Nanobody edits at a charged and aromatic site on the lysozyme inhibitor LprI

This site asks a binder to cover nonpolar side chains while accommodating charges of both signs. It lies on an LprI N-terminal domain-containing protein from Methyloceanibacter methanicus, where tyrosines, an isoleucine and a proline-containing loop share a surface with arginines and aspartates. Measured binding data play no part here: structures and outcomes alike were computed.

Target sequence: MLIVAWLLSLSVLSANADPEDGPDRLEAANKVIKKKSEELRTRCLENPDIYLPSDAPDYLQGELYERFCWCYGVNSARMGMAELIRKGADGVKSVRTADRYAHAKCYQQAVELGKQQ

Starting nanobody sequence: DVQLVESGGGLVNPGGSLRLSCAASGRTSSIFVMGWFRQAPGKEREFVVAIYNRGSTIDAVSLEGRFTISRDNAKNTVYLQINSLRPEDTAVYYCASIDLFYDGERVREDDIDYWGQGTLVTVSS

A model of the two together, with the target as the first chain:
């Protein structure tokens, strides 16, 4: 479903924009990124058992976990859209790689932030 | 760096039950998802069920809940309980693992980082 949703997002973007409407295409992409970010963030917030590795520190909960999910949602959505725009349907594996990178980056940042508090 | 070893396959009667095991060794702390695929004779390998390191599961819609995955963290082992066995469940069952974060409603072969060698389940007719 996540990959299918990304492919549907590409179809919507293509239908809503053409080369002569550059600013409208960017606005359409930004709307898709915002909606996808919210979807990813919500899923992250609702599913800590899916989003945390087995050795996650105990302090990764509450507000710190929420910050992790916000970081992940925004970064994964932006990077995934960039890959779909660059590669079209061939970008599906790159979207998955971007998703994994966003998760790893945001997780590490949350771990480090928790150590400083 | 992960090795997966399946066991528990064999010949069973229709309507029976079987429990398969998959023991993971090596860099097991990197494993995010473990699961099972199967390949019946003459067919493509298909996803059965998977489990996240913290216990949430991903089930294949077409299997009607007859397949249940569980895990034993102390042994780095996952189990596949197969109930109400049918002749069409005859297949080689493969353990599979994913090292990196994964969030999807189904697991594809291309997502898999490590495979076991497989264990044969034969349901007599």
């Amino acid at each position: 479903m996540l990959i299918v949703a990304w492919l549907l997002s590409l179809s919507v973007l293509s239908a809503n924009a053409d080369p002569e409407d550059g600013p409208d295409r960017l606005e359409a992409a930004n709307k898709v990124i915002k909606k996808k970010s919210e979807e990813l963030r919500t899923r992250c917030l609702e599913n800590p058992d899916i989003y945390l590795p087995s050795d996650a520190p105990d302090y990764l909960q509450g507000e710190l976990y929420e910050r992790f999910c916000w970081c992940y949602g925004v970064n994964s959505a932006r990077m995934g859209m960039a890959e779909l725009i660059r590669k079209g349907a061939d970008g599906v594996k790159s979207v998955r790689t971007a998703d994994r990178y966003a998760h790893a980056k945001c997780y590490q940042q949350a771990v480090e932030l928790g150590k400083q508090q | 760096d992960v090795q997966l070893v399946e066991s528990g396959g064999g010949l069973v009667n229709p309507g029976g039950s079987l429990r398969l095991s998959c023991a993971a060794s090596g860099r097991t702390s990197s494993i995010f998802v473990m699961g099972w695929f199967r390949q019946a004779p003459g067919k493509e390998r298909e996803f059965v069920v998977a489990i996240y390191n913290r216990g949430s599961t991903i089930d294949a819609v077409s299997l009607e809940g007859r397949f249940t995955i569980s895990r034993d963290n102390a042994k780095n082992t996952v189990y596949l309980q197969i109930n109400s066995l049918r002749p069409e469940d005859t297949a080689v069952y493969y353990c599979a693992s994913i090292d990196l974060f994964y969030d999807g409603e189904r697991v594809r072969e291309d997502d898999i980082d490590y495979w076991g060698q497989g264990t044969l389940v034969t349901v007599s007719s």

Numbering runs sequentially along each chain and follows no antibody scheme. A script chose the edits, always in the binder. Each variant was built on and compared with the incumbent, the best design up to that point.

Variant 1. The edits were tyrosine 52 to valine and asparagine 53 to aspartate in CDR2, and aspartate 103 to threonine in CDR3. On the target, Tyr52 had rested against Ile50, and Asn53 against Pro53 and Ser54. Asp103 had touched Ile50, salt-bridged to Arg43 and hydrogen-bonded to Tyr51. The modelled interface deteriorated sharply. No reliable pose emerged, and the loss could not be traced to any one edit.

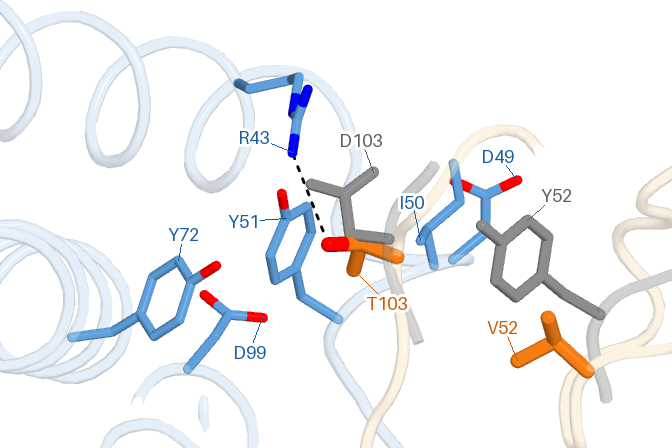
Aspartate 103 to threonine and tyrosine 52 to valine near target Arg43, Ile50 and Tyr51, with old side chains gray, new ones orange and target residues blue. Throughout, dashed lines are the polar contacts of just the one model drawn; only those that persist from model to model count as bonds in the text.

Variant 2. Phenylalanine 32 to tyrosine, in CDR1, came with tyrosine 52 to leucine and arginine 54 to tyrosine in CDR2. Phe32 had lain against target Pro53 and His103, and Tyr52 against Ile50. Arg54 had met target Asp49 and Leu52 and hydrogen-bonded to the Pro53 backbone. This was a far poorer predicted binder, with an uncertain placement. Losing arginine's hydrogen-bond donors beside the target loop may have contributed.

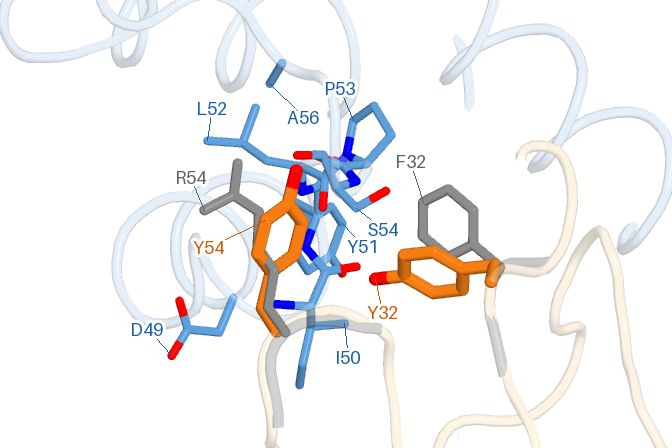
Arginine 54 to tyrosine and phenylalanine 32 to tyrosine, overlaid on the incumbent's pose near target Asp49, Leu52 and Pro53.

Variant 3. This combined tyrosine 52 to phenylalanine with two CDR3 edits, glutamate 105 to aspartate and aspartate 111 to asparagine. Tyr52 had contacted target Ile50, Glu105 had grazed Met1, and Asp111 had held Arg96 through a salt bridge and a backbone hydrogen bond. The edits were predicted to destabilize the complex greatly, and no pose was dependable. All three kept a similar shape, but asparagine cannot form a salt bridge, which was one possible cost.

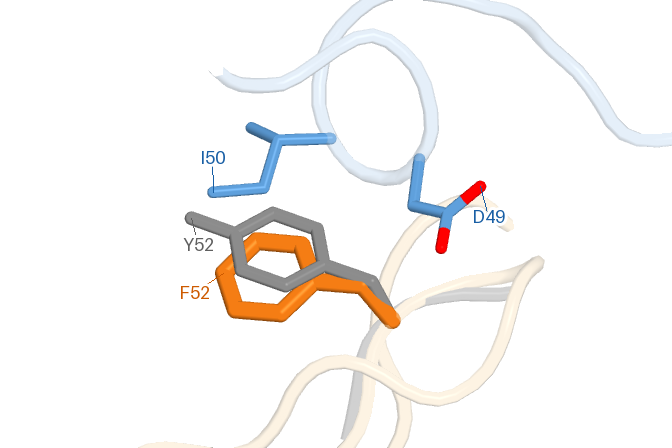
Tyrosine 52 to phenylalanine, overlaid on the incumbent's pose beside target Asp49 and Ile50.

Variant 4. The sole edit was phenylalanine 101 to glycine, in CDR3. The ring had sat among target Ile50, Tyr51, Tyr72 and His103, while the backbone hydrogen-bonded to target Arg100. The modelled interface deteriorated severely, leaving no trustworthy pose. Glycine probably left this largely aromatic pocket empty and may also have loosened the loop.

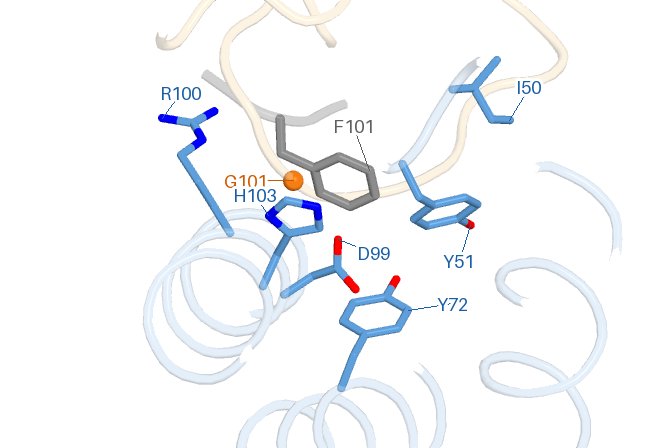
Phenylalanine 101 to glycine among target Ile50, Tyr51, Tyr72 and His103.

Variant 5. Tyrosine 52 to histidine was paired with asparagine 53 to leucine, at positions that had covered target Ile50, Pro53 and Ser54. The result was a much poorer predicted binder that could not be placed with confidence. A smaller, more polar ring may have suited the isoleucine less well, though the leucine could equally have been responsible.

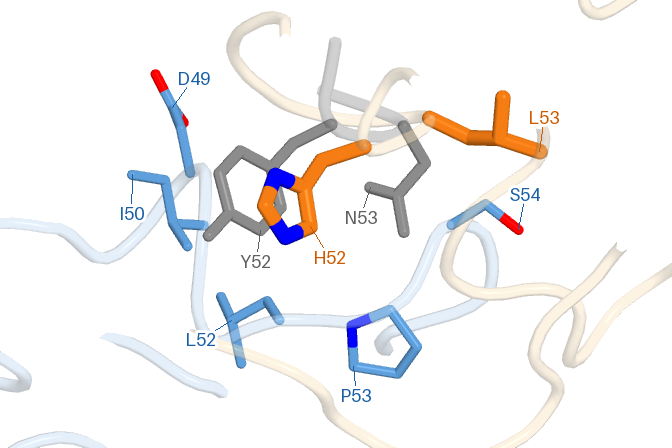
Asparagine 53 to leucine and tyrosine 52 to histidine near target Ile50, Pro53 and Ser54.

Variant 6. Tyrosine 52 to tryptophan altered the contact with target Ile50, and phenylalanine 101 to methionine altered the residue nestled against target Tyr51, Tyr72 and His103. The pair was predicted to destabilize the complex, and the pose was unresolved. Flexible methionine may have filled the pocket less well than a flat ring, but its effect was not separated from the tryptophan's.

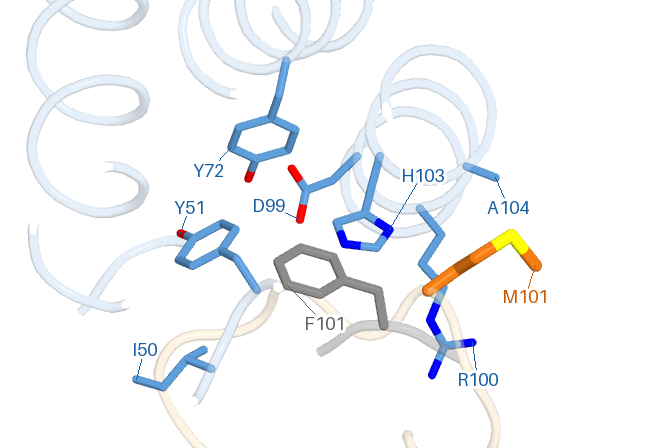
Phenylalanine 101 to methionine, overlaid on the incumbent's pose among target Tyr51, Tyr72 and His103.

Variant 7. The edits were asparagine 53 to glycine, isoleucine 98 to methionine in CDR3, and phenylalanine 101 to tyrosine. Asn53 had touched target Pro53 and Ser54, Ile98 had brushed target Arg96 and Arg100, and Phe101 had filled the aromatic pocket. The modelled interface deteriorated, with no credible pose. The pocket may have lacked room for a hydroxyl, although either other edit could account for the loss.

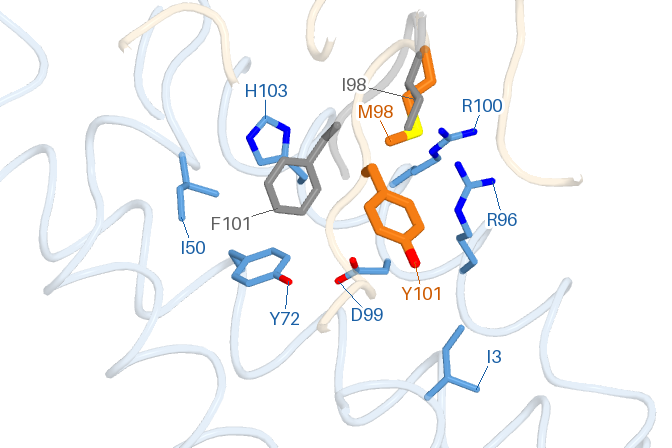
Phenylalanine 101 to tyrosine and isoleucine 98 to methionine, overlaid on the incumbent's pose near target Tyr72, Arg96 and Arg100.

Variant 8. Phenylalanine 101 to leucine and tyrosine 102 to glutamine replaced adjacent CDR3 rings, the first from the aromatic pocket and the second from beside target Arg96. A far poorer predicted binder resulted, its position undetermined. Flat rings can stack on aromatic and arginine side chains, so either replacement may have cost packing.

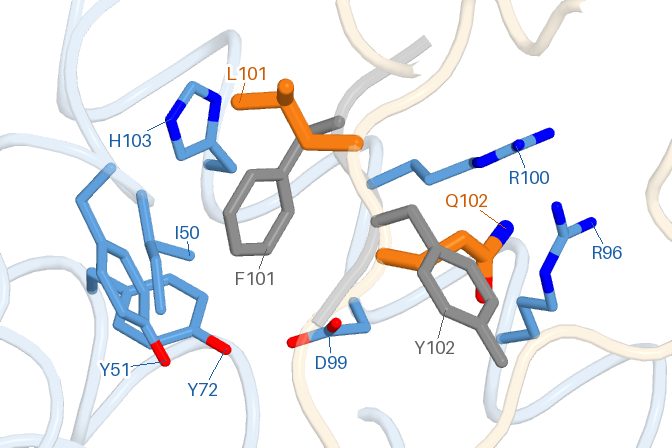
Phenylalanine 101 to leucine and tyrosine 102 to glutamine, overlaid on the incumbent's pose near target Tyr51, Tyr72 and Arg96.

Variant 9. Leucine 100 to arginine changed a CDR3 residue that had leaned on the target's own Arg100. The modelled interface improved, and this variant became the incumbent. The new arginine still lay against target Arg100, despite their like charges. Binder Phe101 gained contact with that residue but lost target Ile50, and binder Asn53 lost target Pro53. These contacts did not clearly explain the gain, though a long, polar side chain may have suited the position better than leucine.

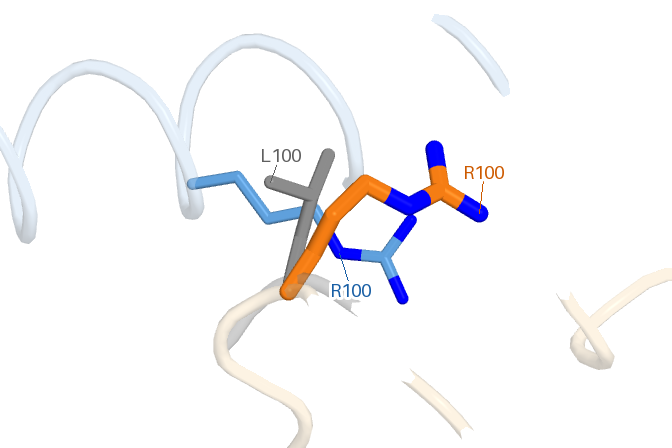
Leucine 100 to arginine beside target Arg100.

Variant 10. Serine 29 to tryptophan, in CDR1, accompanied aspartate 111 to lysine. Ser29 had only skimmed target Ser54 and Asp55, whereas Asp111 had been salt-bridged to target Arg96. The edits were predicted to destabilize the complex heavily, and no pose was convincing. Lysine would turn attraction to Arg96 into repulsion, but the bulky tryptophan may also have mattered.

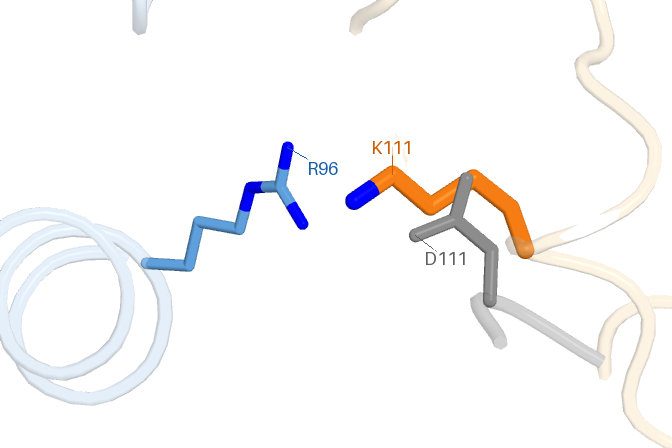
Aspartate 111 to lysine beside target Arg96.

Variant 11. Arginine 54 to glutamine was made alone. In the incumbent, Arg54 had lain along target Asp49 and Leu52 and hydrogen-bonded to the backbone of Leu52 and Pro53. The modelled interface deteriorated greatly and lost any well-defined pose. Shorter and neutral, glutamine probably could neither reach the backbone carbonyls as well nor complement the aspartate.

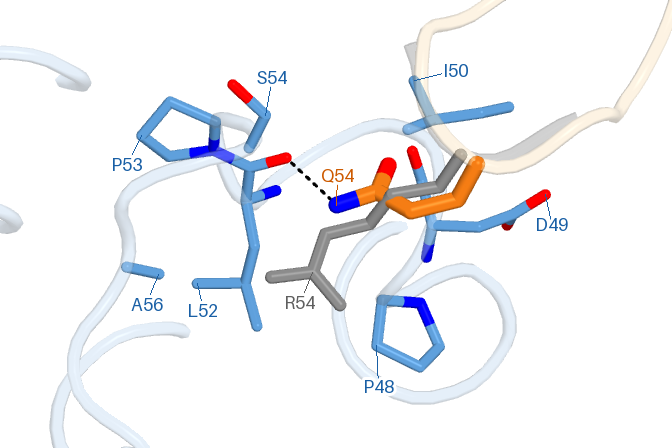
Arginine 54 to glutamine near target Asp49, Leu52 and Pro53.

Variant 12. The edits were tyrosine 102 to alanine and glycine 104 to asparagine, both in CDR3. Tyr102 by then made only glancing contact with target Ile50 and Arg100, and Gly104 had no consistent partner. This was a much poorer predicted binder, with no reliable placement. Such sparse contacts did not explain the loss; one or both residues may have supported the loop's shape.

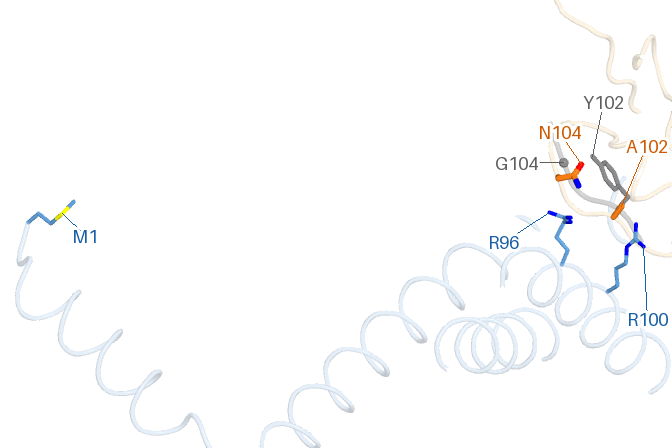
Glycine 104 to asparagine and tyrosine 102 to alanine near target Met1, Arg96 and Arg100.

Variant 13. This combined phenylalanine 32 to valine, arginine 54 to leucine and aspartate 103 to methionine. On the target, Phe32 had covered Pro53 and His103, Arg54 had gripped the backbone of Leu52 and Pro53, and Asp103 had paired with Arg43 and Tyr51. The complex was predicted to be strongly destabilized, and its arrangement was unclear. Given variant 11, losing Arg54 might have been enough, so little could be inferred about the other edits.

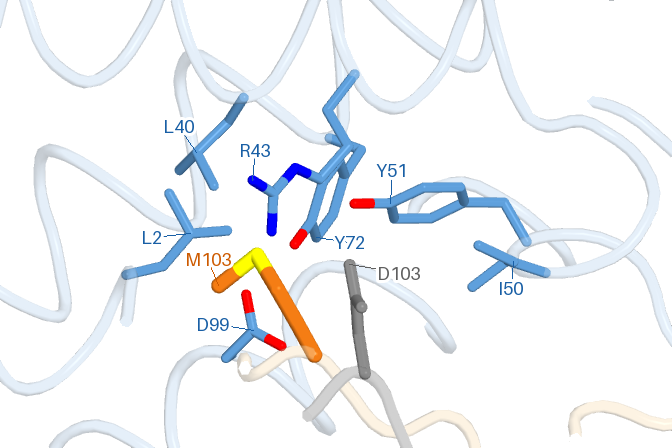
Aspartate 103 to methionine near target Arg43, Ile50 and Tyr51.

Variant 14. The edits were phenylalanine 32 to tryptophan, phenylalanine 101 to leucine and aspartate 103 to glutamate. On the target, Phe32 had touched Pro53 and His103; Phe101 had met Tyr51, Tyr72, Arg100 and His103; and Asp103 had bonded to Arg43 and Tyr51. The modelled interface deteriorated sharply, without a settled pose. Leucine at 101, shared with variant 8, was a plausible but unproven cause.

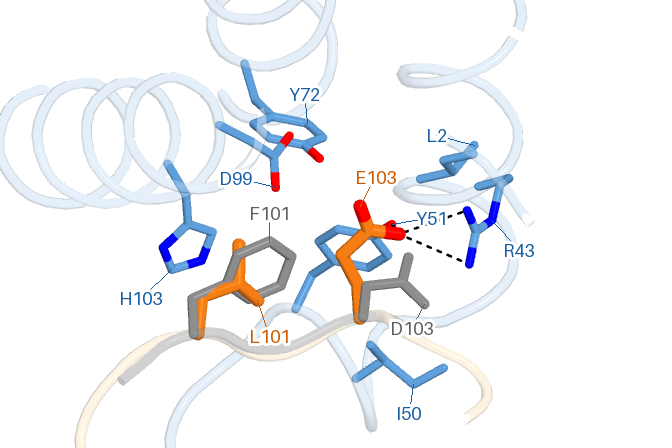
Phenylalanine 101 to leucine and aspartate 103 to glutamate near target Arg43, Tyr51, Tyr72 and His103.

Variant 15. Phenylalanine 32 to tryptophan was paired with arginine 108 to tyrosine in CDR3. Phe32 had contacted target Pro53 and His103, while Arg108 had sat near the like charge of target Arg96. This was a better predicted binder, and both edits were carried forward. Trp32 kept the old contacts, added target Tyr51 and Leu52, and hydrogen-bonded to the Ile50 backbone. Tyr108 settled against target Ile3 and Arg96. Binder Glu105 also met target Met1, and binder Asp111 gained a salt bridge to target Arg100. The larger ring with its NH donor and the relief of repulsion could both have helped.

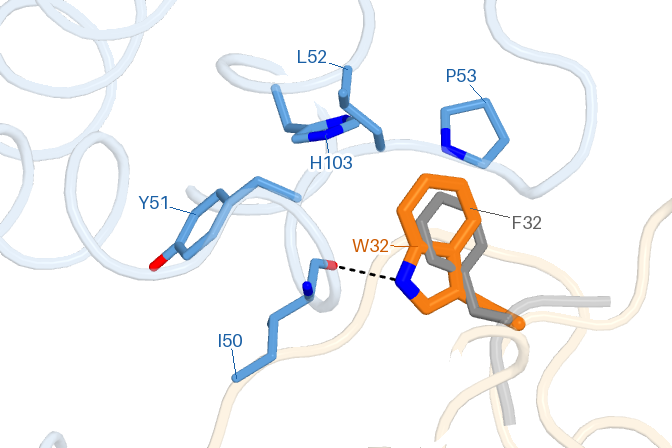
Phenylalanine 32 to tryptophan among target Ile50, Tyr51, Leu52, Pro53 and His103.

Variant 16. Phenylalanine 101 to serine replaced the ring lying against target Tyr51, Tyr72, Arg100 and His103. The edit was predicted to destabilize the complex greatly. Serine kept the backbone hydrogen bond to target Arg100 but packed only against His103. As with glycine, the missing ring was the likely cause, and the backbone bond did not compensate.

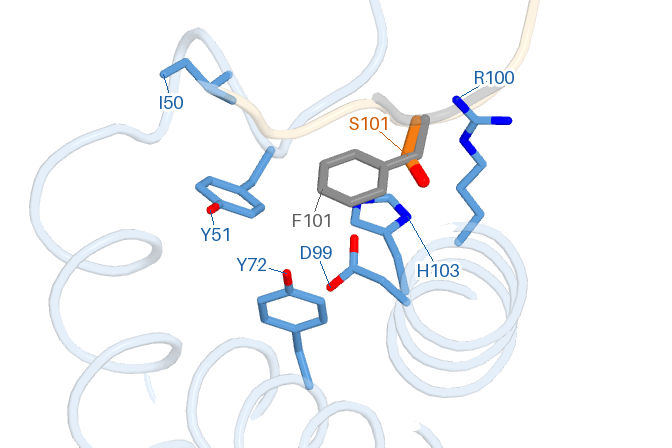
Phenylalanine 101 to serine among target Tyr51, Tyr72, Arg100 and His103.

Variant 17. Arginine 54 to glutamate reversed the charge of the residue that touched target Asp49 and bonded to the backbone of Leu52 and Pro53. The modelled interface deteriorated severely. Glu54 lay against target Asp49 and Ile50 without those hydrogen bonds. Binder Phe101 traded target Arg100 for Ile50, while binder Trp32 and Tyr52 lost target Tyr51 and Ile50, respectively. Together with variant 11, this suggested a need for a long, positive hydrogen-bond donor.

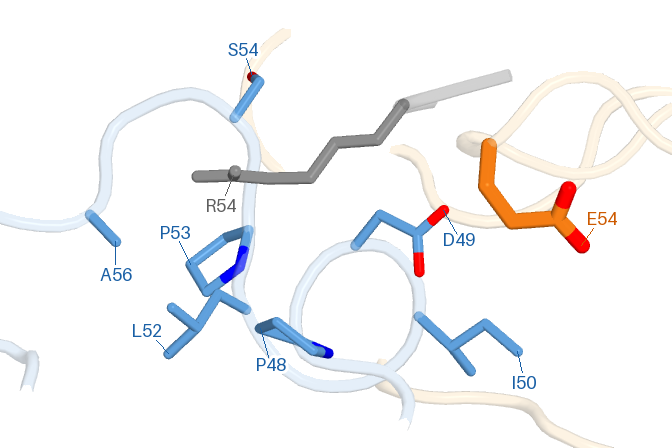
Arginine 54 to glutamate near target Asp49, Ile50, Leu52 and Pro53.

Variant 18. The edits were serine 30 to arginine in CDR1, arginine 100 to glutamine and aspartate 103 to proline. Ser30 had no lasting target contact, and binder Arg100 had faced target Arg100. Asp103 had touched target Ile50 and bonded to Arg43 and Tyr51. The edits were predicted to stabilize the complex, and all were kept. Arg30 found no steady partner. Gln100 still packed against target Arg100, now with a hydrogen bond in place of a like-charge pairing. Pro103 rested on target Tyr51 and hydrogen-bonded to Arg43 through its own backbone.

Binder Arg54 gained a salt bridge to target Asp49 and packing with Pro53, but lost its bond to the Leu52 backbone. Binder Tyr108 lost target Arg96, and binder Asp111 lost its bridge to target Arg100. Reduced repulsion and a stiffer loop may have outweighed these losses, though no edit was isolated.

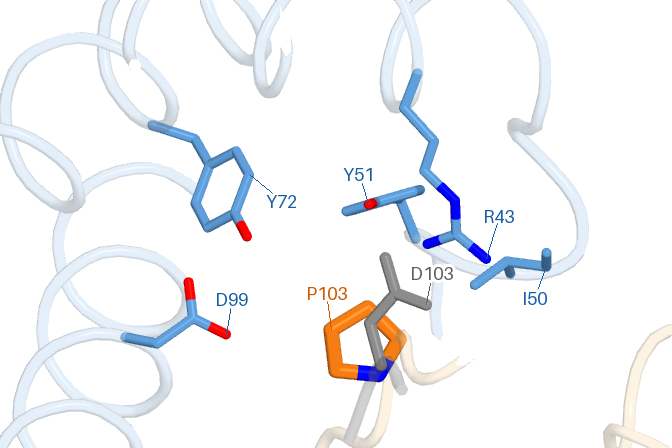
Aspartate 103 to proline near target Arg43, Ile50 and Tyr51.

Variant 18 was the best design overall, differing from the start at Arg30, Trp32, Gln100, Pro103 and Tyr108. It was a far better predicted binder than the starting nanobody, although its modelled interface was only moderately confident.

Final sequence: DVQLVESGGGLVNPGGSLRLSCAASGRTSRIWVMGWFRQAPGKEREFVVAIYNRGSTIDAVSLEGRFTISRDNAKNTVYLQINSLRPEDTAVYYCASIDQFYPGERVYEDDIDYWGQGTLVTVSS

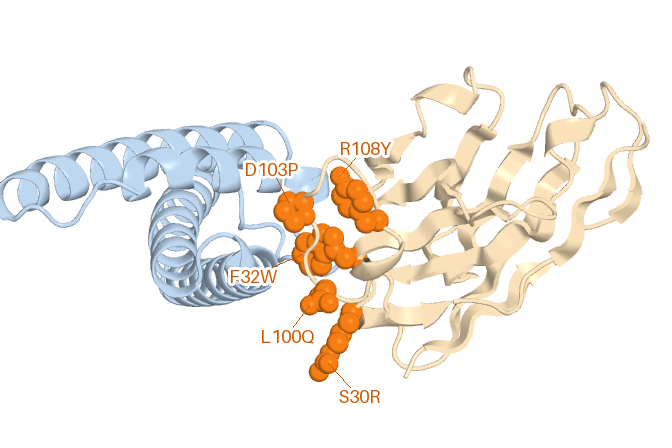
The final complex, with the target pale blue, the binder pale orange and side chains that differ from the start as orange spheres.

The predictions most clearly favored two binder residues, each supported by single edits. Phe101 supplied a flat, nonpolar ring to the pocket of target Tyr51, Tyr72, Arg100 and His103. Arg54 supplied a long, positive donor to target Asp49 and the Pro53 backbone. They disfavored small side chains at 101 and glutamine or glutamate at 54, and no variant replacing either residue improved.

With evidence only from combined edits, they favored tryptophan at 32 across target residues 50 to 53, a neutral hydrogen-bonding side chain at 100 beside target Arg100, and an acid at 111 rather than a positive charge facing target Arg96. They also favored keeping binder Tyr52 on target Ile50 and binder Asn53 on target Ser54. At 103, proline's packing and backbone bond were accepted in place of a salt bridge. The binder's Tyr102 and Gly104 appeared safer left alone, despite touching the target so little.